Side-chain swaps in a minibinder against an Arm DNA-binding domain

A histidine on a strand, with a ring that offers both a flat face and hydrogen bonding, marked this site on an Arm DNA-binding domain-containing protein from Flavobacteriaceae. Nearby ran a target helix with methionine and leucines set among charged residues.

Target sequence: MTSNAKIVLRKKPNKNGLYPLAIRISKNRHSNYHYIGHYIELEYWDEKNIRVRKSHPNAANLNNLLVKKLSEANKMLMDLQAEKTRFIIKSY

Starting minibinder, 63 residues: MSDEQEVAERAKTAEGMWNALRDVRERRGIEGKDIDEMSNDEFRYVTTMWSVAMEAFEAAQAQ

Structure prediction before any mutation:
Amino acid sequence: MTSNAKIVLRKKPNKNGLYPLAIRISKNRHSNYHYIGHYIELEYWDEKNIRVRKSHPNAANLNNLLVKKLSEANKMLMDLQAEKTRFIIKSY
Amino acid sequence: MSDEQEVAERAKTAEGMWNALRDVRERRGIEGKDIDEMSNDEFRYVTTMWSVAMEAFEAAQAQ
């Protein structure tokens, strides 16, 4: 597999000390980032489980959003690998 | 209009988004390339345009 998408917390805080949630899209050693528009304190990031800790007031909603965004990114990568498909395929 | 502006405008529906993303790849000579065939700049361009499209699509659905 030459490409992947991963949920990340970018370690570059904004002016308020908050860290952006994003999807990192990588090919080999090169990455691009899709930001989801949400920021959290570093203390709420569970690096081992790659999720927002349950102690965060909005953890359930943020984790659901992160899963959705990851799924969308993976679909995009799959569609690029299947470039011979001439139609956008949805459930028919 | 810039490619980003075009993609954002057309991404109000899923069909518009897919057509716009295909059109910008075609104009850049990227259409038909497997991910492995893309240069790093081409991959960055494609994923950036996708990110712009997804953001615009979600904004349109929220309104």
């Amino acid at each position: 597999m030459t490409s992947n998408a991963k949920i990340v917390l970018r370690k570059k805080p904004n002016k308020n000390g908050l860290y952006p949630l994003a999807i990192r899209i990588s090919k080999n050693r090169h990455s691009n980032y899709h930001y989801i528009g949400h920021y959290i304190e570093l203390e709420y990031w569970d690096e081992k489980n790659i999720r927002v800790r349950k102690s965060h007031p909005n953890a359930a909603n943020l984790n659901n959003l992160l899963v959705k965004k990851l799924s969308e990114a993976n679909k995009m990568l799959m569609d690029l690998q299947a470039e011979k498909t001439r139609f956008i395929i949805k459930s028919y | 209009m810039s490619d980003e502006q075009e993609v954002a405008e057309r991404a109000k529906t899923a069909e518009g988004m897919w057509n716009a993303l295909r059109d910008v790849r075609e104009r850049r000579g990227i259409e038909g390339k497997d991910i492995d065939e893309m240069s790093n700049d081409e991959f960055r361009y494609v994923t950036t345009m996708w990110s712009v499209a997804m953001e615009a699509f979600e904004a349109a659905q929220a309104q």

All structures here were computer models, and every effect on binding was predicted from them rather than measured.

The binder laid its third helix across the target's strand residues I25, N32 and H34 and its helical residues E72, M76, L77 and L80. The preceding binder loop reached toward target S3, K27 and Q81. Each variant was compared with the template, meaning the best design up to that point.

F43S, in the binder's third helix, was predicted to be very harmful. The phenylalanine had rested against target I25, S26, K27 and L77, spanning strand and helix. With serine, the binder could not be placed reliably on the target, probably because so small and polar a side chain left that largely nonpolar surface uncovered.

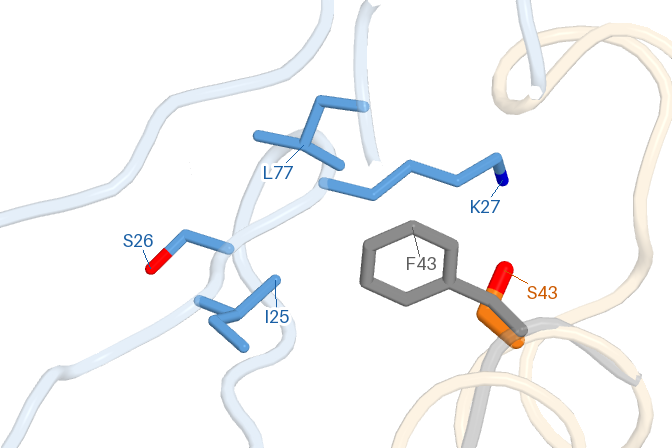
F43S laid onto the template's pose near target I25, S26, K27 and L77, with the old side chain gray, the new one orange and target residues blue. Throughout, dashed lines are the polar contacts of just the one model drawn; some don't hold up in repeat predictions, and the text doesn't count them.

V46I, a turn further along, gave a predicted loss. Both side chains leaned on L80 of the target helix, so the contacts did not explain the difference. There may have been little room for the extra carbon.

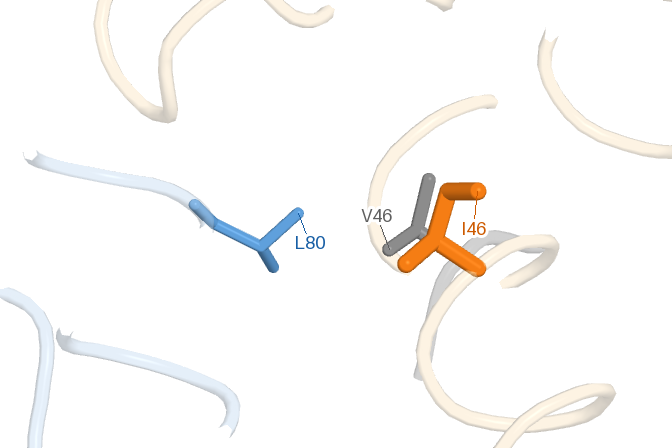
V46I beside target L80.

D34S, in the binder loop, was computed to be favorable and became the template. Aspartate had only grazed target L80 and Q81, and serine grazed these and E83. With no firm new contact, one possible explanation was the removal of a negative charge near the target's acidic E83.

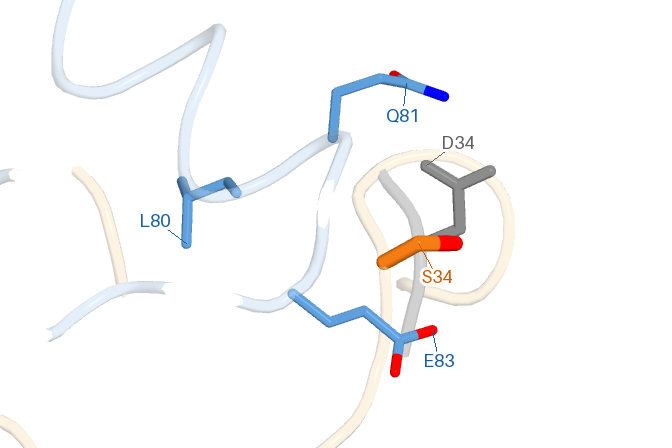
D34S with target L80, Q81 and E83.

D36S, in the same loop, was predicted to be harmless but no help, and was not kept. A hydrogen bond to target T2 gave way to a light touch on K27. That bond, near the target's N-terminus, apparently contributed little.

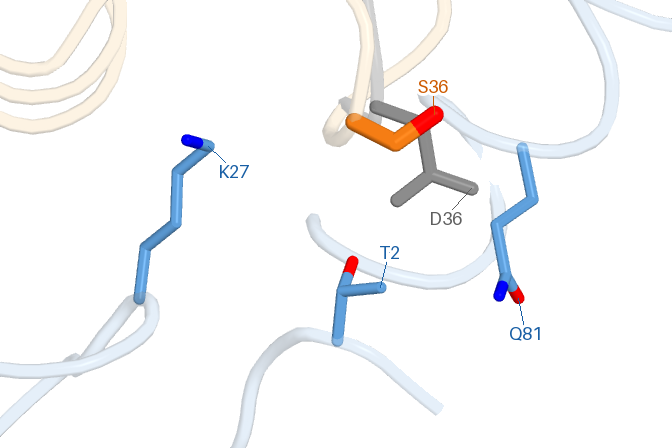
D36S near target T2, K27 and Q81.

With F43K, the modelled interface deteriorated sharply. No dependable bound arrangement emerged to replace the ring's contacts with target I25, S26, K27 and L77. Lysine has length but no broad nonpolar face, and its charge would presumably sit poorly between the target's hydrophobic residues and K27.

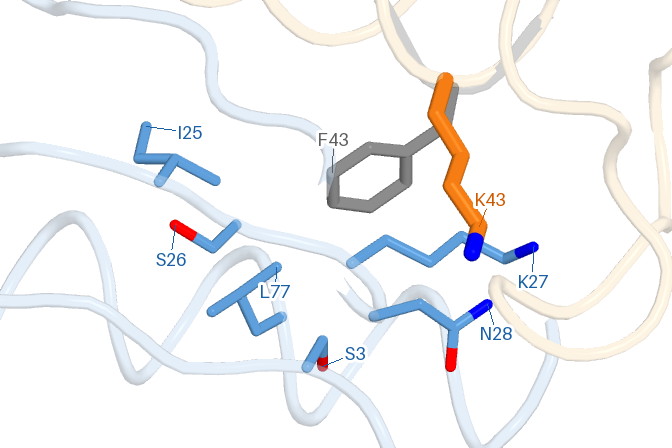
F43K laid onto the template's pose, among target S3, I25, S26, K27, N28 and L77.

T47I, in the third helix, brought a predicted gain and was carried forward. Threonine had contacted target I25 and M76 while hydrogen bonding to N32. Isoleucine gave up that bond and nestled against the same residues. Nearby, binder T48 lost its hydrogen bond to target N32, binder R44 replaced a backbone bond to N32 with another hydrogen bond and close packing, and binder F43 lost touch with target S26. A better hydrophobic match to I25 and M76 likely outweighed the losses.

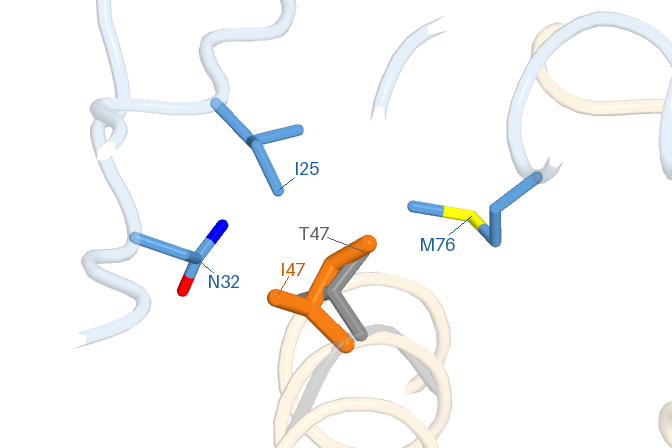
T47I against target I25, N32 and M76.

S34V was computed to be neutral, so serine stayed. In the current template, serine only brushed target K84, whereas valine settled against target Q81, and binder E31 no longer lay close to the like-charged target E83. The similar showing of serine and valine fitted the idea that shedding aspartate was what had mattered here.

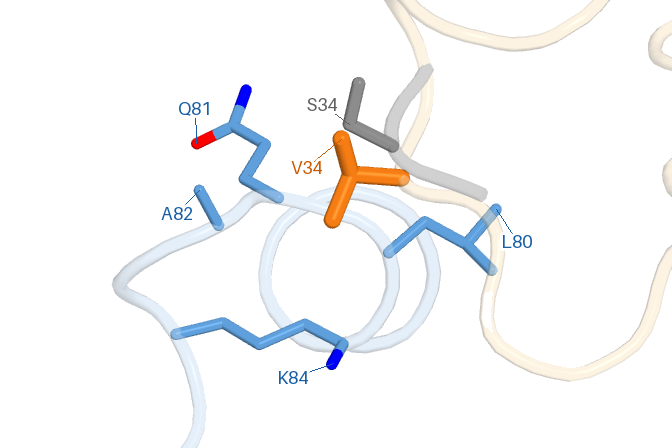
S34V alongside target L80, Q81, A82 and K84.

S51V, in the third helix, produced a large predicted loss. Serine had both touched target H34, the strand histidine, and hydrogen bonded to it. Valine kept the contact but could not make the bond. The missing hydroxyl, the added branched bulk, or both could have been responsible.

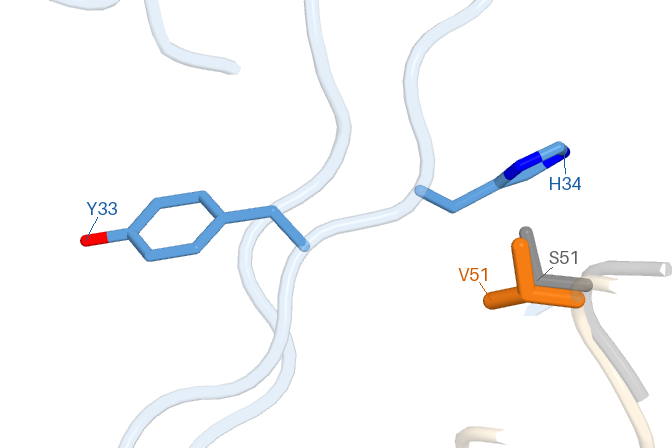
S51V next to target Y33 and H34.

E31K, a charge reversal in the binder loop, left the modelled interface about as good as before and was not adopted. Glutamate had sat near target E83, while lysine merely skimmed target F87. Relieving that apparent repulsion bought nothing, perhaps because water already screened it.

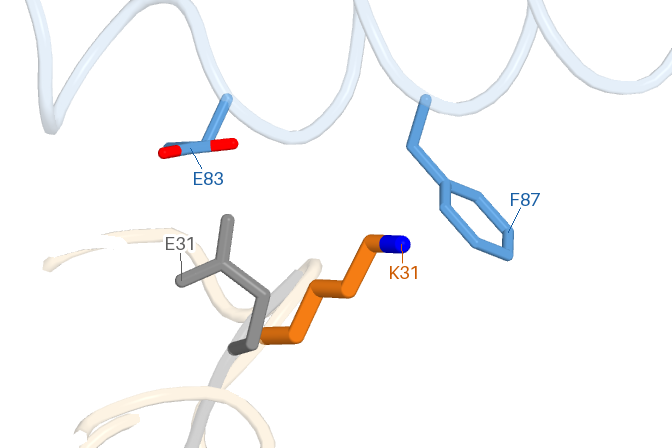
E31K with target E83 and F87.

E55N, toward the end of the third helix, was predicted to be helpful and joined the template. Glutamate had made only glancing contact with target H34 and Y35. Asparagine formed a hydrogen bond to the backbone of Y35. Its shorter, neutral side chain can donate as well as accept hydrogen bonds, which plausibly suited the exposed strand backbone.

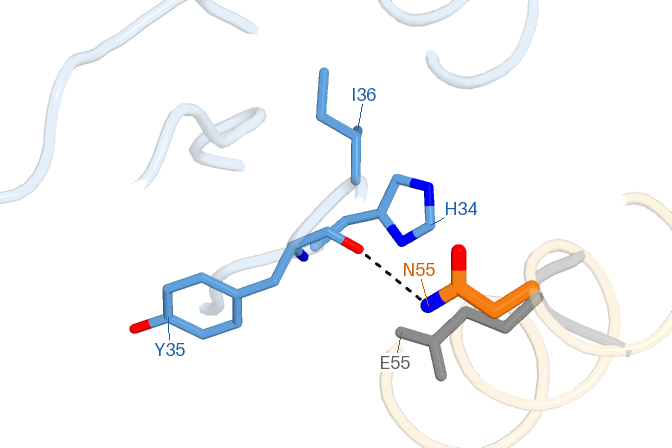
E55N beside target H34, Y35 and I36.

M54F, at the neighboring helix position, was computed to be unfavorable. Phenylalanine lay against target E72 as methionine had, but binder W50 lost its contact with target I25. The rigid ring may have nudged the tryptophan a turn away, where flexible methionine had accommodated it.

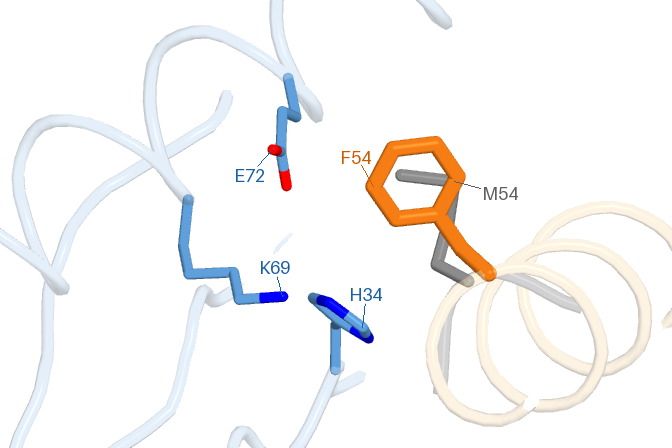
M54F near target H34, K69 and E72.

S51N was predicted to be strongly harmful. Asparagine retained both the packing and the hydrogen bond with target H34 and added a bond to the backbone of target Y33, while binder I35 gained contact with target L77. However, binder N55 lost its bond to target Y35, and binder E58 came close to the like-charged target E72. Taken with the valine result, this suggested a space suited to a very small residue, where extra hydrogen bonding could not pay for disturbing the neighbors.

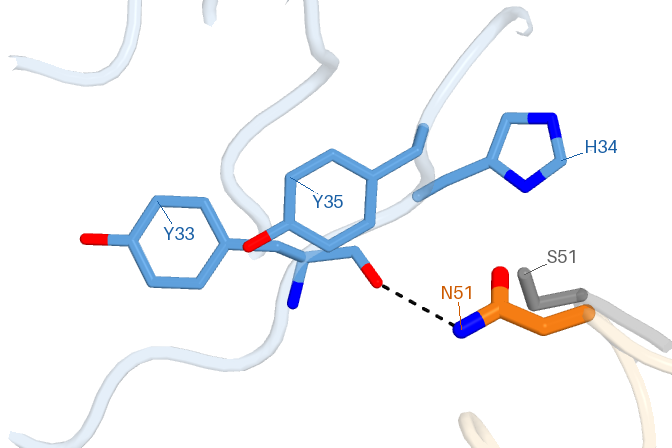
S51N with target Y33, H34 and Y35.

F43Y made the modelled interface deteriorate severely. Tyrosine stayed against target I25 and K27 and hydrogen bonded to target S3, and binder I35 gained a backbone bond with K27, but the ring lost target L77. Accommodating the hydroxyl probably drew it away from the target helix. Like serine and lysine, tyrosine added polarity where a plain hydrophobic ring seemed preferred.

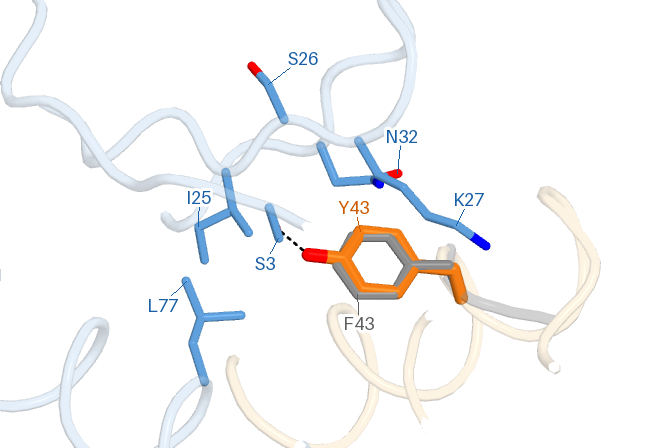
F43Y among target S3, I25, S26, K27, N32 and L77.

W50Y, in the middle of the third helix, led to a predicted loss. Tryptophan had stretched from target I25 and H34 on the strands to E72, A73 and M76 on the helix. Tyrosine kept H34 and M76 and hydrogen bonded to the backbone of E72 and A73, but no longer reached I25. Binder I35 also picked up target L77, and binder E58 approached target E72. The new bonds apparently could not replace the broad indole surface.

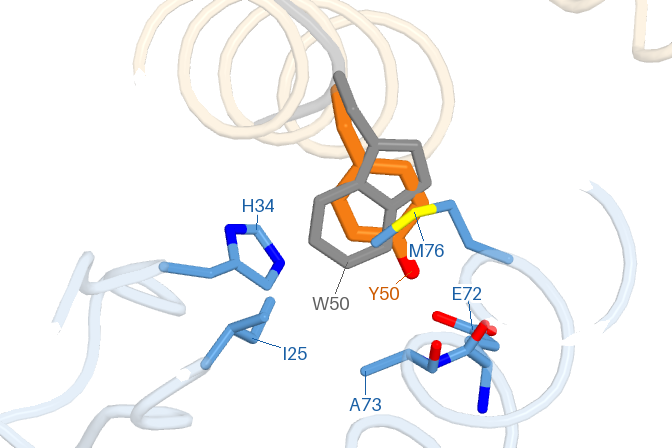
W50Y surrounded by target I25, H34, E72, A73 and M76.

M38W, in the binder loop, was computed to be unfavorable. The backbone hydrogen bond with target K27 survived, and tryptophan added contact with target L80. Meanwhile, binder F43 gained target S26 and lost L77. As with F43Y, losing the contact between position 43 and that leucine may have been the cost.

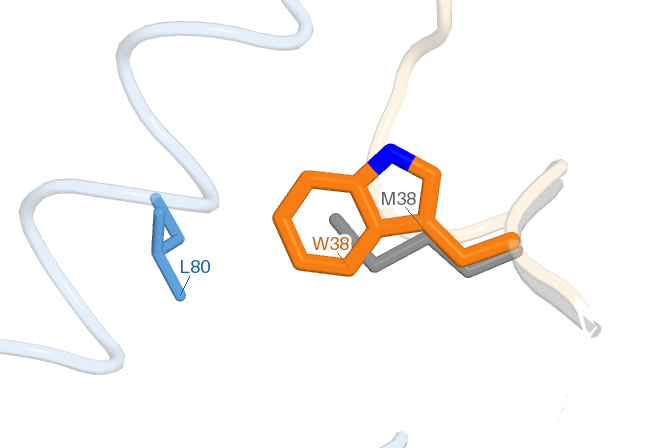
M38W beside target L80.

D36N was predicted to be harmless, with no gain, and the template stood. Aspartate by then only brushed target M1 and K27, and asparagine made a hydrogen bond to target T2. Together with D36S, this implied that neither making nor losing that bond mattered much.

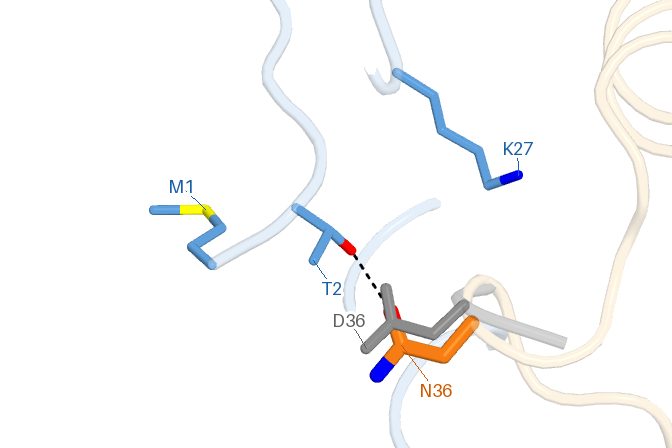
D36N near target M1, T2 and K27.

The best design overall was D34S+T47I+E55N, a large predicted gain over the start, with a confidently modelled interface.

Final sequence: MSDEQEVAERAKTAEGMWNALRDVRERRGIEGKSIDEMSNDEFRYVITMWSVAMNAFEAAQAQ

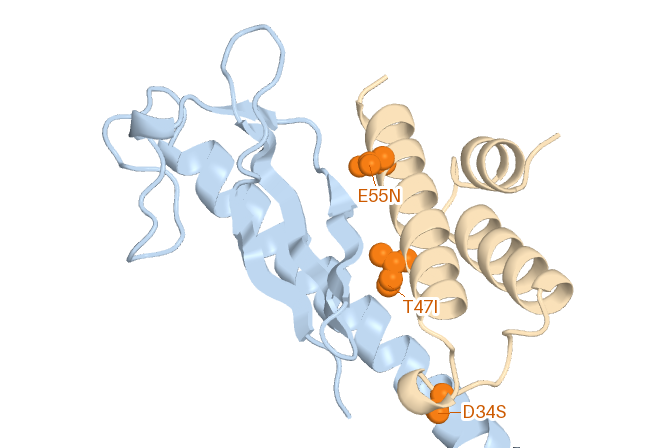
The final complex, with the target pale blue, the binder pale orange and the side chains from D34S+T47I+E55N as orange spheres.

For this target, the predictions favored a hydrophobic face on the binder's third helix, bridging the target's strands and helix. That meant phenylalanine at 43 against target I25 and L77, isoleucine at 47 against target I25 and M76, and tryptophan at 50 spanning target I25, H34 and the helix. Beside them, valine at 46 and methionine at 54 did better than bulkier replacements. Along the strand, the models preferred compact polar residues: serine at 51 for target H34, and asparagine at 55 for the backbone of target Y35.

In the binder loop, the predictions favored an uncharged residue at 34 and were indifferent to the swaps tried at 31 and 36. They argued against polarity at 43, a smaller ring at 50, and extra bulk at 38, 46, 51 or 54, even when the swap offered a new hydrogen bond or contact.